The target is a bacterial glycosyl hydrolase family 32 N-terminal domain-containing protein.

Target sequence: MRWKKMGVIFQPPRDLGWMATHAALPCVDQLDTGCRIYFSGRDEKGRAQVGFFEVDLADPAAILRVSEQPVISIGPVGTFDDHGVTGSWVVTRNDNKYHYYTGWSLGRTVPFYLQVGLAVSTNGGKSFEKVSQAPLLDRTDVDPYLTASPCVLIESGVWRMWYVSGTGWKTTSQGARHYYHIKYAESSDGIEWKRKGVVCIDYRSPDEHAISRPCIVKDADNYKMWYAYRGEVNRIGYAESQDGIGWTRKDDDAGIVVSASGWDSEMIAYPFVFDHGGTRYMLYNGNGYGKTGIGLAVHVED

Starting binder: MSEDELLSAEIYRKAQEAVKNFSDEKMEKAVASLASLEQKILFLRWAEESDNPEAAAKARELLIEVQLEYAAQI

Predicted complex (target, then binder):
């Protein structure tokens, strides 16, 4: 497959304090009034919160609106999300919007902890209310380290989640390095999740330590997943599956690489792939994990 | 001495210098010169244990920022 890059479509306006820097982890909700793109901005202290901008994909560089305030904010001191909230996925069920997010808290022996949370909107995405101050996916025997960045599909009444799961921290005299890959879970209601330790995307070499941001599109014949992966520098990877559980990794087929220069010359990460009006799009981040904003790419025929 | 031990000792010396001749700008510059977020965290953990309360407070502030930058790279 091949992608035509359309360039940066959004950078955070620095005059809004909750998004002084970064626009990271784009996630689309297609509304009747336009394409809403949720993203995570960071305040001047580096804490992440979720807001959105809206575009018409006919002219995606022309921003229709930007949320003036976060729609999902950091939690009180001592909660799992007291230092950051990054949005990951929005799914609509029975007129409610389920916004799965990642909560950040600081650690001492390791730099941070991440856990999945959930916020629900009953007003079409104008505001979200967290379902709990506790994490949705806490530590268990299956996920003893971290959980993050879920992708959620509802198929025939079954809620299916692909999520980031920590596999450990490697400590050296130079510090601690996290390791994580993609696991699978199911739910009947989108709130209580059954986790059986099923690994969907694993490391393919000893040099890889980070596989994140699963984004799944169900086509007529198969499931397609894009993700971010790295040893040293993030790239966008690709995999295919017949059942959404057993995956074949095909990173060379992702069809998108860093540019020779400019905003995405050092890294590309955090893909979000969606279909609109018969066209397939990808939103992604370039250099600096959202510091250079959000870019758009369009699938073109091979 | 292993390559890891040499790097750790160098980071410790840089942290001691940043605390000894402290200013906000000198500490920020020293942290920015380190090659990785892991090294920056190690530097800042050494610096936050300083007997100089202004250096320790600045190191604690920068440590939170570096930890959040690291969290953002998941």
């Amino acid at each position: 497959m091949r992608w035509k890059k359309m360039g940066v479509i959004f950078q955070p306006p620095r005059d809004l304090g909750w998004m002084a820097t970064h626009a990271a982890l784009p996630c689309v909700d297609q509304l009747d009034t336009g394409c809403r793109i949720y993203f995570s901005g960071r305040d001047e202290k580096g804490r992440a919160q979720v807001g959105f901008f809206e575009v018409d994909l006919a002219d995606p560089a022309a921003i229709l609106r930007v949320s003036e305030q976060p729609v999902i904010s950091i939690g009180p001191v001592g909660t799992f999300d007291d230092h950051g909230v990054t949005g990951s996925w929005v799914v609509t069920r029975n007129d409610n919007k389920y916004h799965y997010y990642t909560g950040w808290s600081l650690g001492r022996t390791v730099p941070f902890y991440l856990q999945v949370g959930l916020a629900v909107s009953t007003n079409g995405g104008k505001s979200f209310e967290k379902v709990s101050q506790a994490p949705l996916l806490d530590r268990t025997d299956v996920d003893p380290y971290l959980t993050a960045s879920p992708c959620v599909l509802i198929e025939s009444g079954v809620w299916r989640m692909w999520y980031v799961s920590g596999t450990g921290w490697k400590t050296t005299s130079q510090g601690a390095r996290h390791y994580y890959h993609i696991k699978y879970a199911e739910s009947s209601d989108g709130i209580e999740w059954k986790r059986k330790g099923v690994v969907c995307i694993d490391y393919r070499s000893p040099d890889e330590h980070a596989i994140s941001r699963p984004c799944i599109v169900k086509d007529a014949d198969n499931y397609k997943m894009w993700y971010a992966y790295r040893g040293e520098v993030n790239r966008i990877g690709y995999a295919e599956s017949q059942d959404g559980i057993g995956w074949t990794r095909k990173d060379d087929d992702a069809g998108i690489v860093v540019s020779a220069s400019g905003w995405d010359s050092e890294m590309i990460a955090y893909p979000f792939v969606f279909d609109h009006g018969g066209t397939r799009y990808m939103l992604y981040n370039g250099n600096g994990y959202g510091k250079t904003g959000i870019g758009l790419a369009v699938h073109v025929e091979d | 001495m292993s390559e890891d031990e040499l790097l750790s000792a160098e980071i410790y010396r840089k942290a001691q210098e940043a605390v000894k001749n402290f200013s906000d700008e000198k500490m920020e510059k020293a942290v920015a010169s380190l090659a990785s977020l892991e090294q920056k965290i190690l530097f800042l953990r050494w610096a936050e244990e300083s007997d100089n309360p202004e250096a320790a407070a600045k190191a604690r502030e920068l440590l939170i920022e570096v930890q959040l930058e690291y969290a953002a790279q998941i």

Every structure and change in binding here is a computed prediction, not a measurement.

## Design 1: Glu65Lys and Ile74Val

The binder's Glu65 has no steady contact, while its last residue, Ile74, rests against target Leu114, Leu146 and Tyr180. The prediction is that these substitutions strengthen binding, and this design becomes the parent.

Val74 trades target Leu146 for Phe112, and its backbone hydrogen bond moves from target Tyr270 to Ser212. Lys65 only grazes target Glu44 and Lys45. The smaller valine may fit this hydrophobic pocket better, though either substitution could contribute.

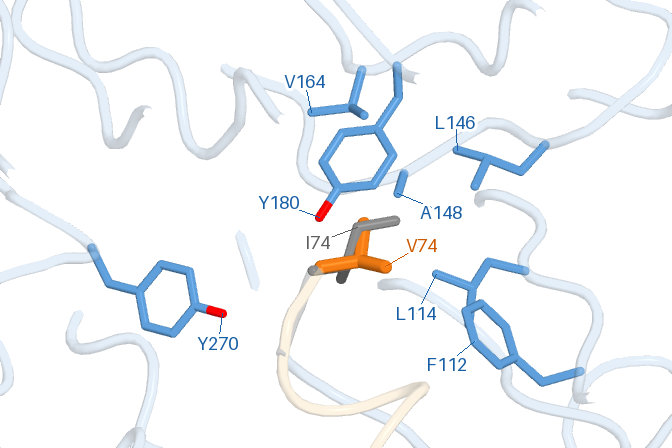
Ile74Val near target Phe112, Leu114, Leu146 and Tyr180, with the old side chain gray, the new one orange and the target blue. These views use one predicted model apiece and draw its polar contacts as dashes; only those that persist from model to model count as bonds in the text.

## Design 2: Glu38Tyr, Leu42Gln and Val74Asn

Glu38 forms a salt bridge with target Arg177, Leu42 leans on target Gln174, and Val74 occupies the pocket. In simulations, this variant binds far less favorably than the parent.

No reliable bound structure emerges. Burying a polar asparagine among hydrophobic residues is one plausible cost.

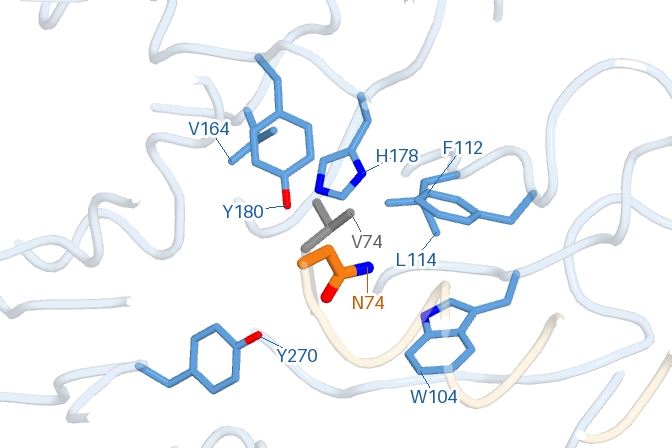
Val74Asn near target Phe112, Leu114 and Tyr180.

## Design 3: Ser8Asn, Gln67Trp and Tyr70Trp

Ser8 hydrogen-bonds to the backbone of target Ser173, Gln67 to that of Gly107 and Pro111, and Tyr70 to that of Ala176. Against the parent, this design likely loses on binding by a wide margin.

All those bonds disappear. Trp70 spreads onto target Trp169 and Arg177, but Trp67 keeps only Pro111. Extra aromatic surface seems a poor substitute for glutamine's well-placed amide.

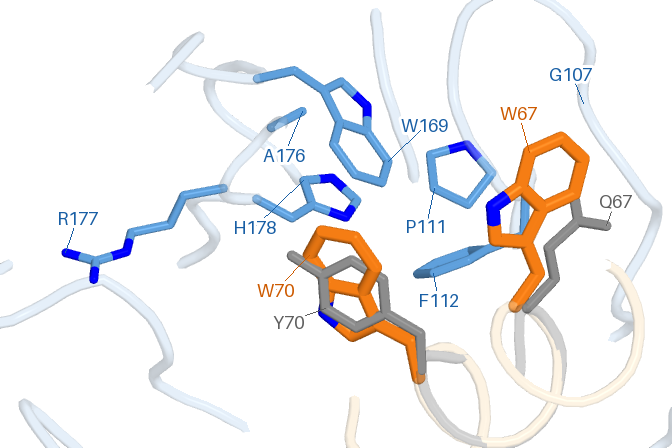
Tyr70Trp and Gln67Trp near target Gly107, Pro111, Phe112 and Trp169.

## Design 4: Glu38Leu and Tyr70Phe

These substitutions remove the charge that pairs with target Arg177 and the hydroxyl that reaches target Ala176. Predicted binding comes out equivalent, and the parent stays.

Leu38 lies along target residues 174–176, while Phe70 keeps target Pro111 and Phe112 and adds His178. The polar links may be dispensable, or offset by new packing.

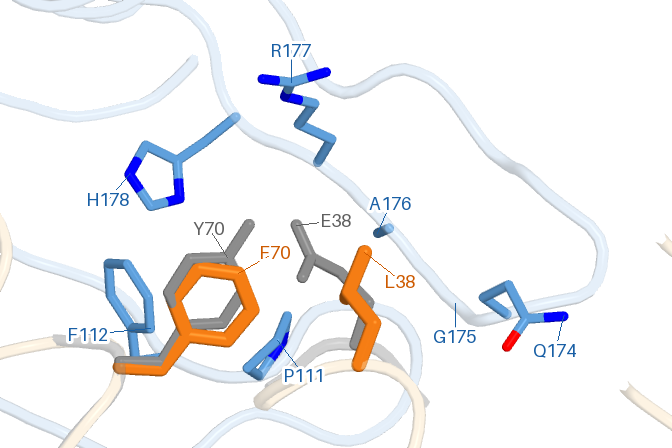
Tyr70Phe and Glu38Leu near target Pro111, Phe112, Gln174 and Arg177.

## Design 5: Asp4Asn and Gln73Val

Asp4's backbone bonds to target Ser173. Gln73 hydrogen-bonds to target Arg230, touches Tyr289, and bonds through its backbone to Tyr180 and Tyr270. With both substitutions introduced, computed affinity falls.

Asn4 keeps its bond. Val73 loses target Tyr180 and reaches Arg230 only through its backbone. A short, branched side chain may suit this polar spot poorly.

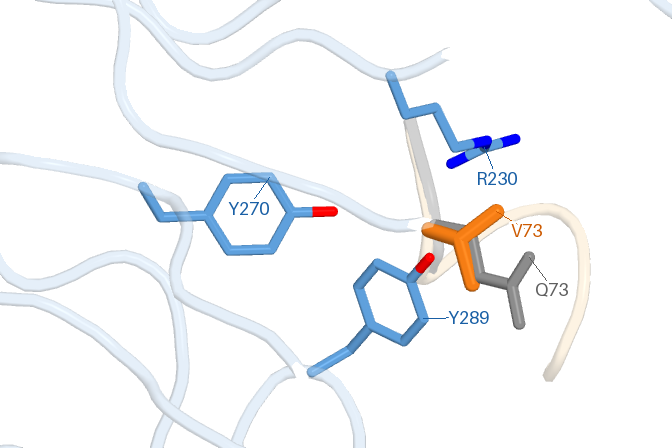
Gln73Val near target Arg230, Tyr270 and Tyr289.

## Design 6: Leu42Lys and Ile64Asn

Leu42 sits against target Gln174, and Ile64 against target Leu106. The expectation is that this pair weakens binding.

Lys42 merely brushes the target. Asn64 still meets Leu106, but an amide is probably a poorer partner for leucine than a hydrocarbon is.

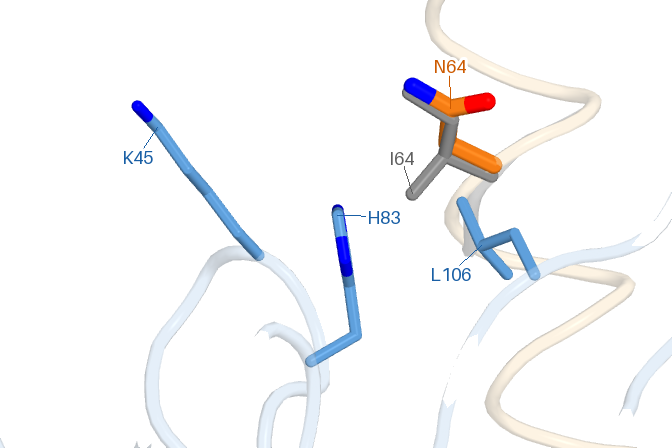
Ile64Asn near target Lys45, His83 and Leu106.

## Design 7: Leu42Ile, Lys65Gln and Ala72Ile

Leu42 contacts target Gln174, and Lys65 skims Glu44 and Lys45. Ala72, in the binder's fourth helix, nestles against target Trp104. The simulated variant binds much less favorably than the parent.

Ile42 adds target Gly175, Gln65 stays peripheral, and Ile72 adds target Arg42 and Tyr289. These gains don't explain the drop, though isoleucine may crowd a space sized for alanine.

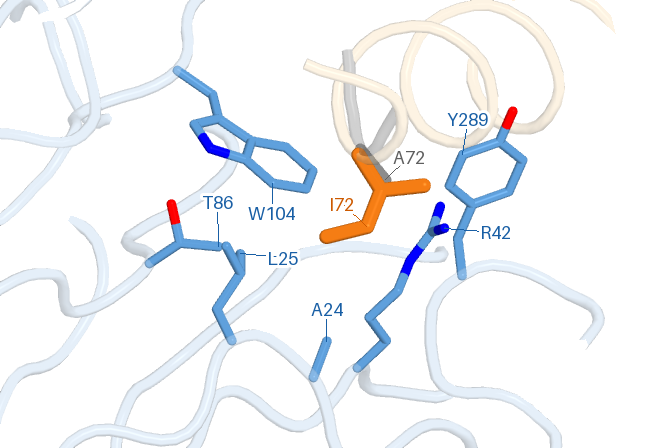
Ala72Ile near target Arg42, Trp104 and Tyr289.

## Design 8: Glu5Arg, Ile41Thr and Val74Leu

Glu5 hardly reaches target Ser173, Ile41 touches Pro111, and Val74 meets Phe112, Leu114 and Tyr180. Against the parent, this trio likely loses heavily.

Arg5 and Thr41 have no lasting contacts. Leu74 loses target Phe112, and the neighboring binder bonds rearrange. The pocket may care about shape as well as hydrophobicity.

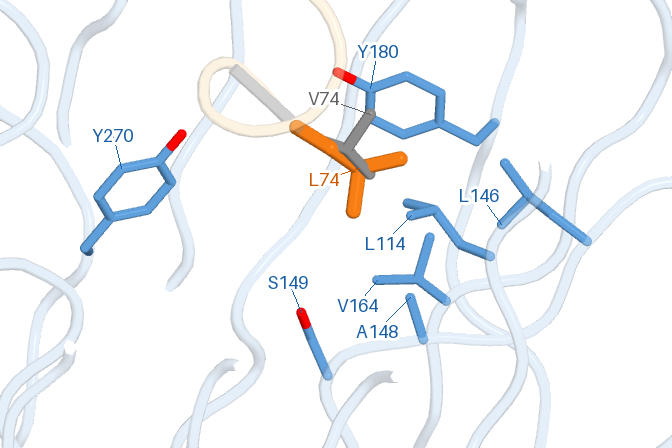
Val74Leu near target Leu114, Leu146 and Tyr180.

## Design 9: Glu48Lys and Tyr70Thr

Glu48 forms a salt bridge with target Arg108, and Tyr70 covers target Pro111 and Phe112. The predicted result is about level with the parent, which stays.

Lys48 loses contact, and Thr70 keeps only Phe112. Apparently neither the salt bridge nor the aromatic ring is essential.

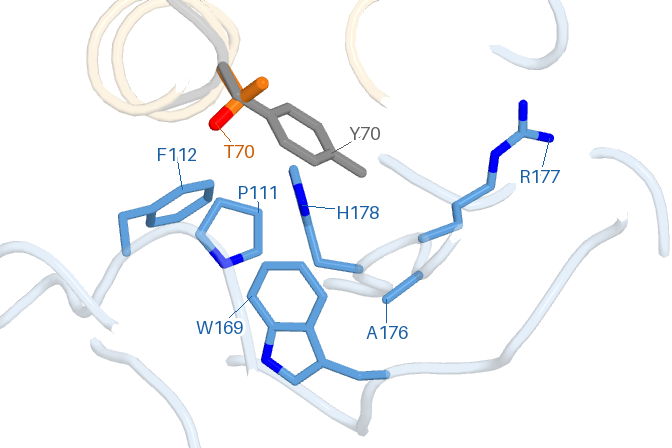
Tyr70Thr near target Pro111, Phe112 and Ala176.

## Design 10: Lys65Arg, Ala71Leu and Gln73Tyr

Lys65 is at the interface's edge, Ala71 tucks against target Trp104 and Phe112, and Gln73 bonds to target Arg230. With these substitutions, modelled affinity falls sharply.

Arg65 makes no steady contact, and Tyr73 loses its backbone bonds to target Tyr180 and Tyr270. Leu71 keeps both aromatic partners, but binder Ala72 leaves Trp104, suggesting that added bulk shifts the helix.

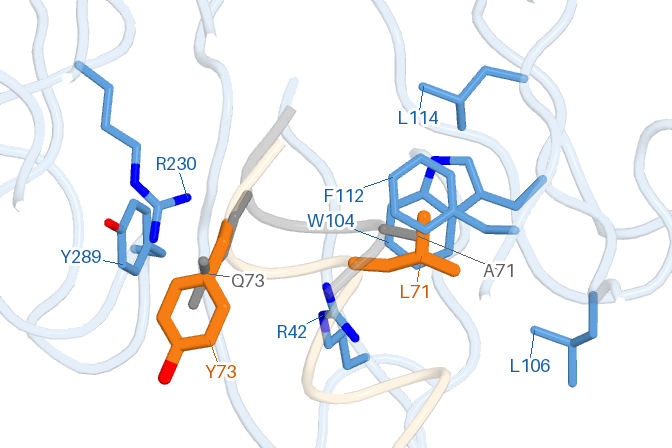
Gln73Tyr and Ala71Leu near target Trp104, Phe112, Arg230 and Tyr289.

## Design 11: Glu38Asp, Tyr70Ile and Gln73Asp

The outgoing side chains bond to target Arg177, Ala176 and Arg230, respectively. The forecast is much weaker binding.

Asp38 and Ile70 lose those bonds, and binder Ala72 again leaves target Trp104. Asp73 gains a salt bridge with target Arg230 and a hydrogen bond to His178. The cause is unclear, but an attractive charge pair does not guarantee a better prediction.

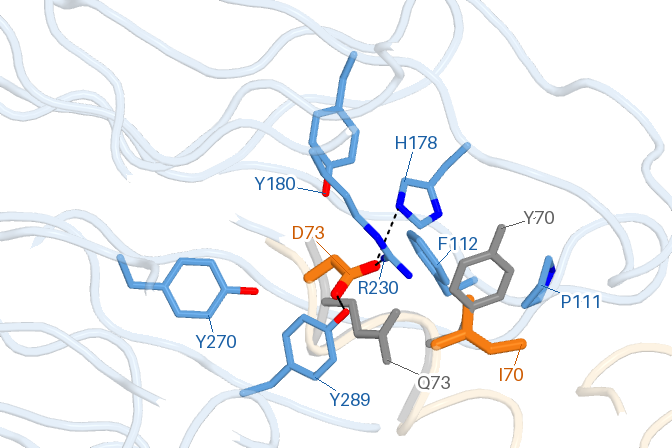
Gln73Asp and Tyr70Ile near target Phe112, His178 and Arg230.

## Design 12: Glu48Arg and Ala71Thr

Glu48 pairs with target Arg108, and Ala71 lies against target Trp104 and Phe112. In simulations, this variant binds far less favorably.

Arg48 puts a positive charge beside target Arg108, which may repel it. Thr71 keeps its partners, but binder Gln67 loses target Leu106. Since lysine was tolerated at 48, crowding at 71 is also a good suspect.

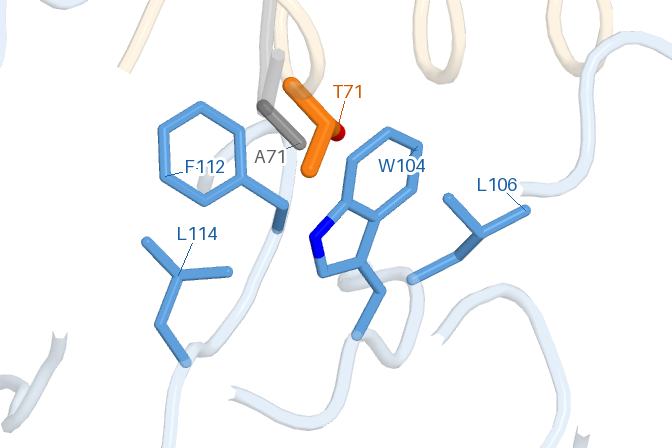
Ala71Thr near target Trp104, Leu106 and Phe112.

## Design 13: Ile64Val, Tyr70Met and Gln73Arg

Ile64 touches target Leu106, Tyr70 covers Pro111 and Phe112, and Gln73 contacts Arg230 and Tyr289. Against the parent, this design likely wins on binding, and it becomes the new parent.

Val64 and Met70 preserve the hydrophobic contacts. Arg73 keeps target Tyr289 and the backbone bond to Tyr270, but loses Arg230 and Tyr180. Binder Glu69 gains a salt bridge with target Arg42. The helix may settle more comfortably, though no single substitution can take the credit.

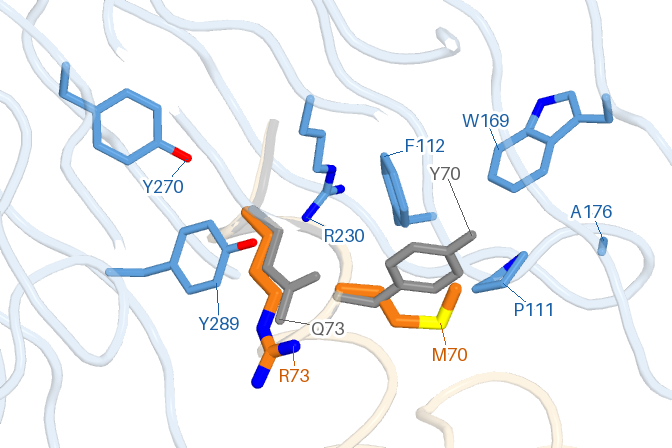
Tyr70Met and Gln73Arg near target Pro111, Phe112, Tyr270 and Tyr289.

## Design 14: Leu42Pro and Leu68Met

Leu42 rests on target Gln174, while Leu68 fills a niche formed by target Gly46, Arg47, His83, Trp104 and Leu106. Computed binding is comparable, so the parent stays.

Met68 keeps all of leucine's partners. Pro42 scarcely reaches the target, but binder Gln39 gains a backbone bond with Gln174, perhaps compensating.

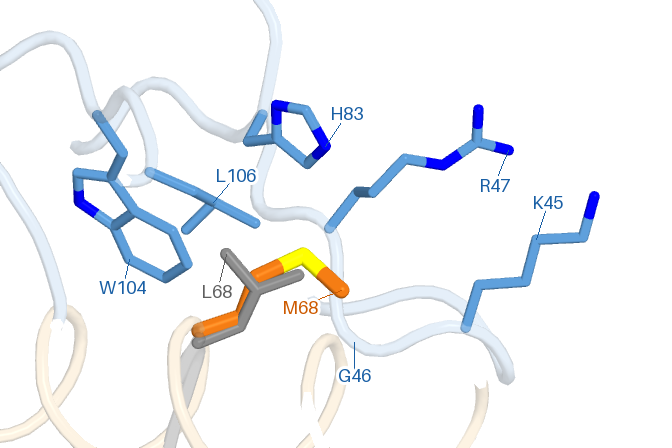
Leu68Met near target Arg47, His83, Trp104 and Leu106.

## Design 15: Trp46Glu, Met70Tyr and Ala72Gly

Trp46 has no steady contact, Met70 touches target Pro111 and Phe112, and Ala72 touches target Arg42 and Trp104. With these substitutions, predicted affinity holds about steady, and the parent stays.

Glu46 also makes no lasting contact, and Tyr70 regains its bond to target Ala176. Gly72 keeps only the backbone bond to target Tyr270, and binder Glu69 loses its salt bridge. Gains and losses may cancel.

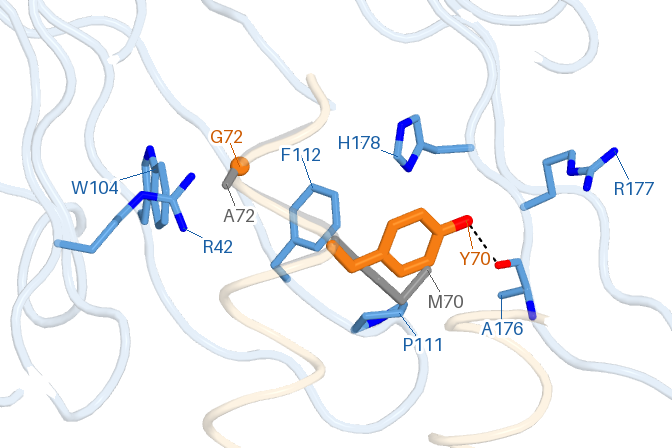
Met70Tyr and Ala72Gly near target Arg42, Trp104, Phe112 and Ala176.

## What the predictions favor

The best binder is design 13, carrying Ile64Val, Glu65Lys, Tyr70Met, Gln73Arg and Ile74Val. It is predicted to bind far better than the starting design.

Final binder: MSEDELLSAEIYRKAQEAVKNFSDEKMEKAVASLASLEQKILFLRWAEESDNPEAAAKARELLVKVQLEMAARV

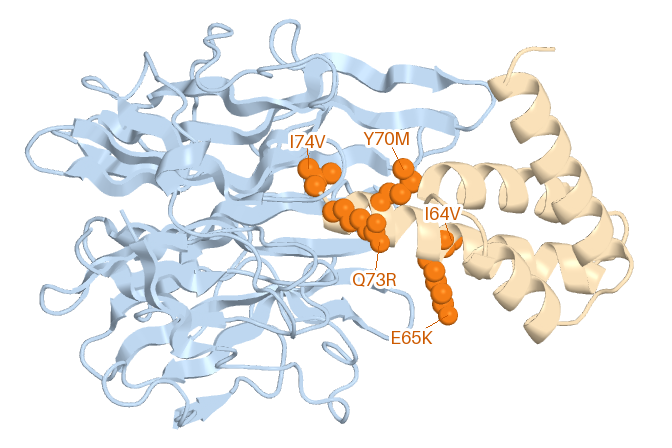
The final complex, with the target pale blue, the binder pale orange and the substituted side chains as orange spheres.

The binder's fourth helix and tail carry most of the interface. Because substitutions always came in groups, each preference is an inference. The predictions favor a hydrophobic residue at 64 against target Leu106, glutamine at 67 to bond with the target backbone, and leucine or methionine in the niche at 68. Positions 71 and 72 appear to need small side chains beside target Trp104. Position 70 is more forgiving, accepting methionine, tyrosine, phenylalanine or threonine. Arginine or glutamine suits 73, and valine suits the pocket at 74.

The predictions discourage bulk at 67, 71 and 72, asparagine at 64 or 74, leucine at 74, and valine, tyrosine or aspartate at 73. The salt bridges from binder positions 38 and 48 look optional, so this target seems to reward a close fit along the fourth helix more than extra charge pairs.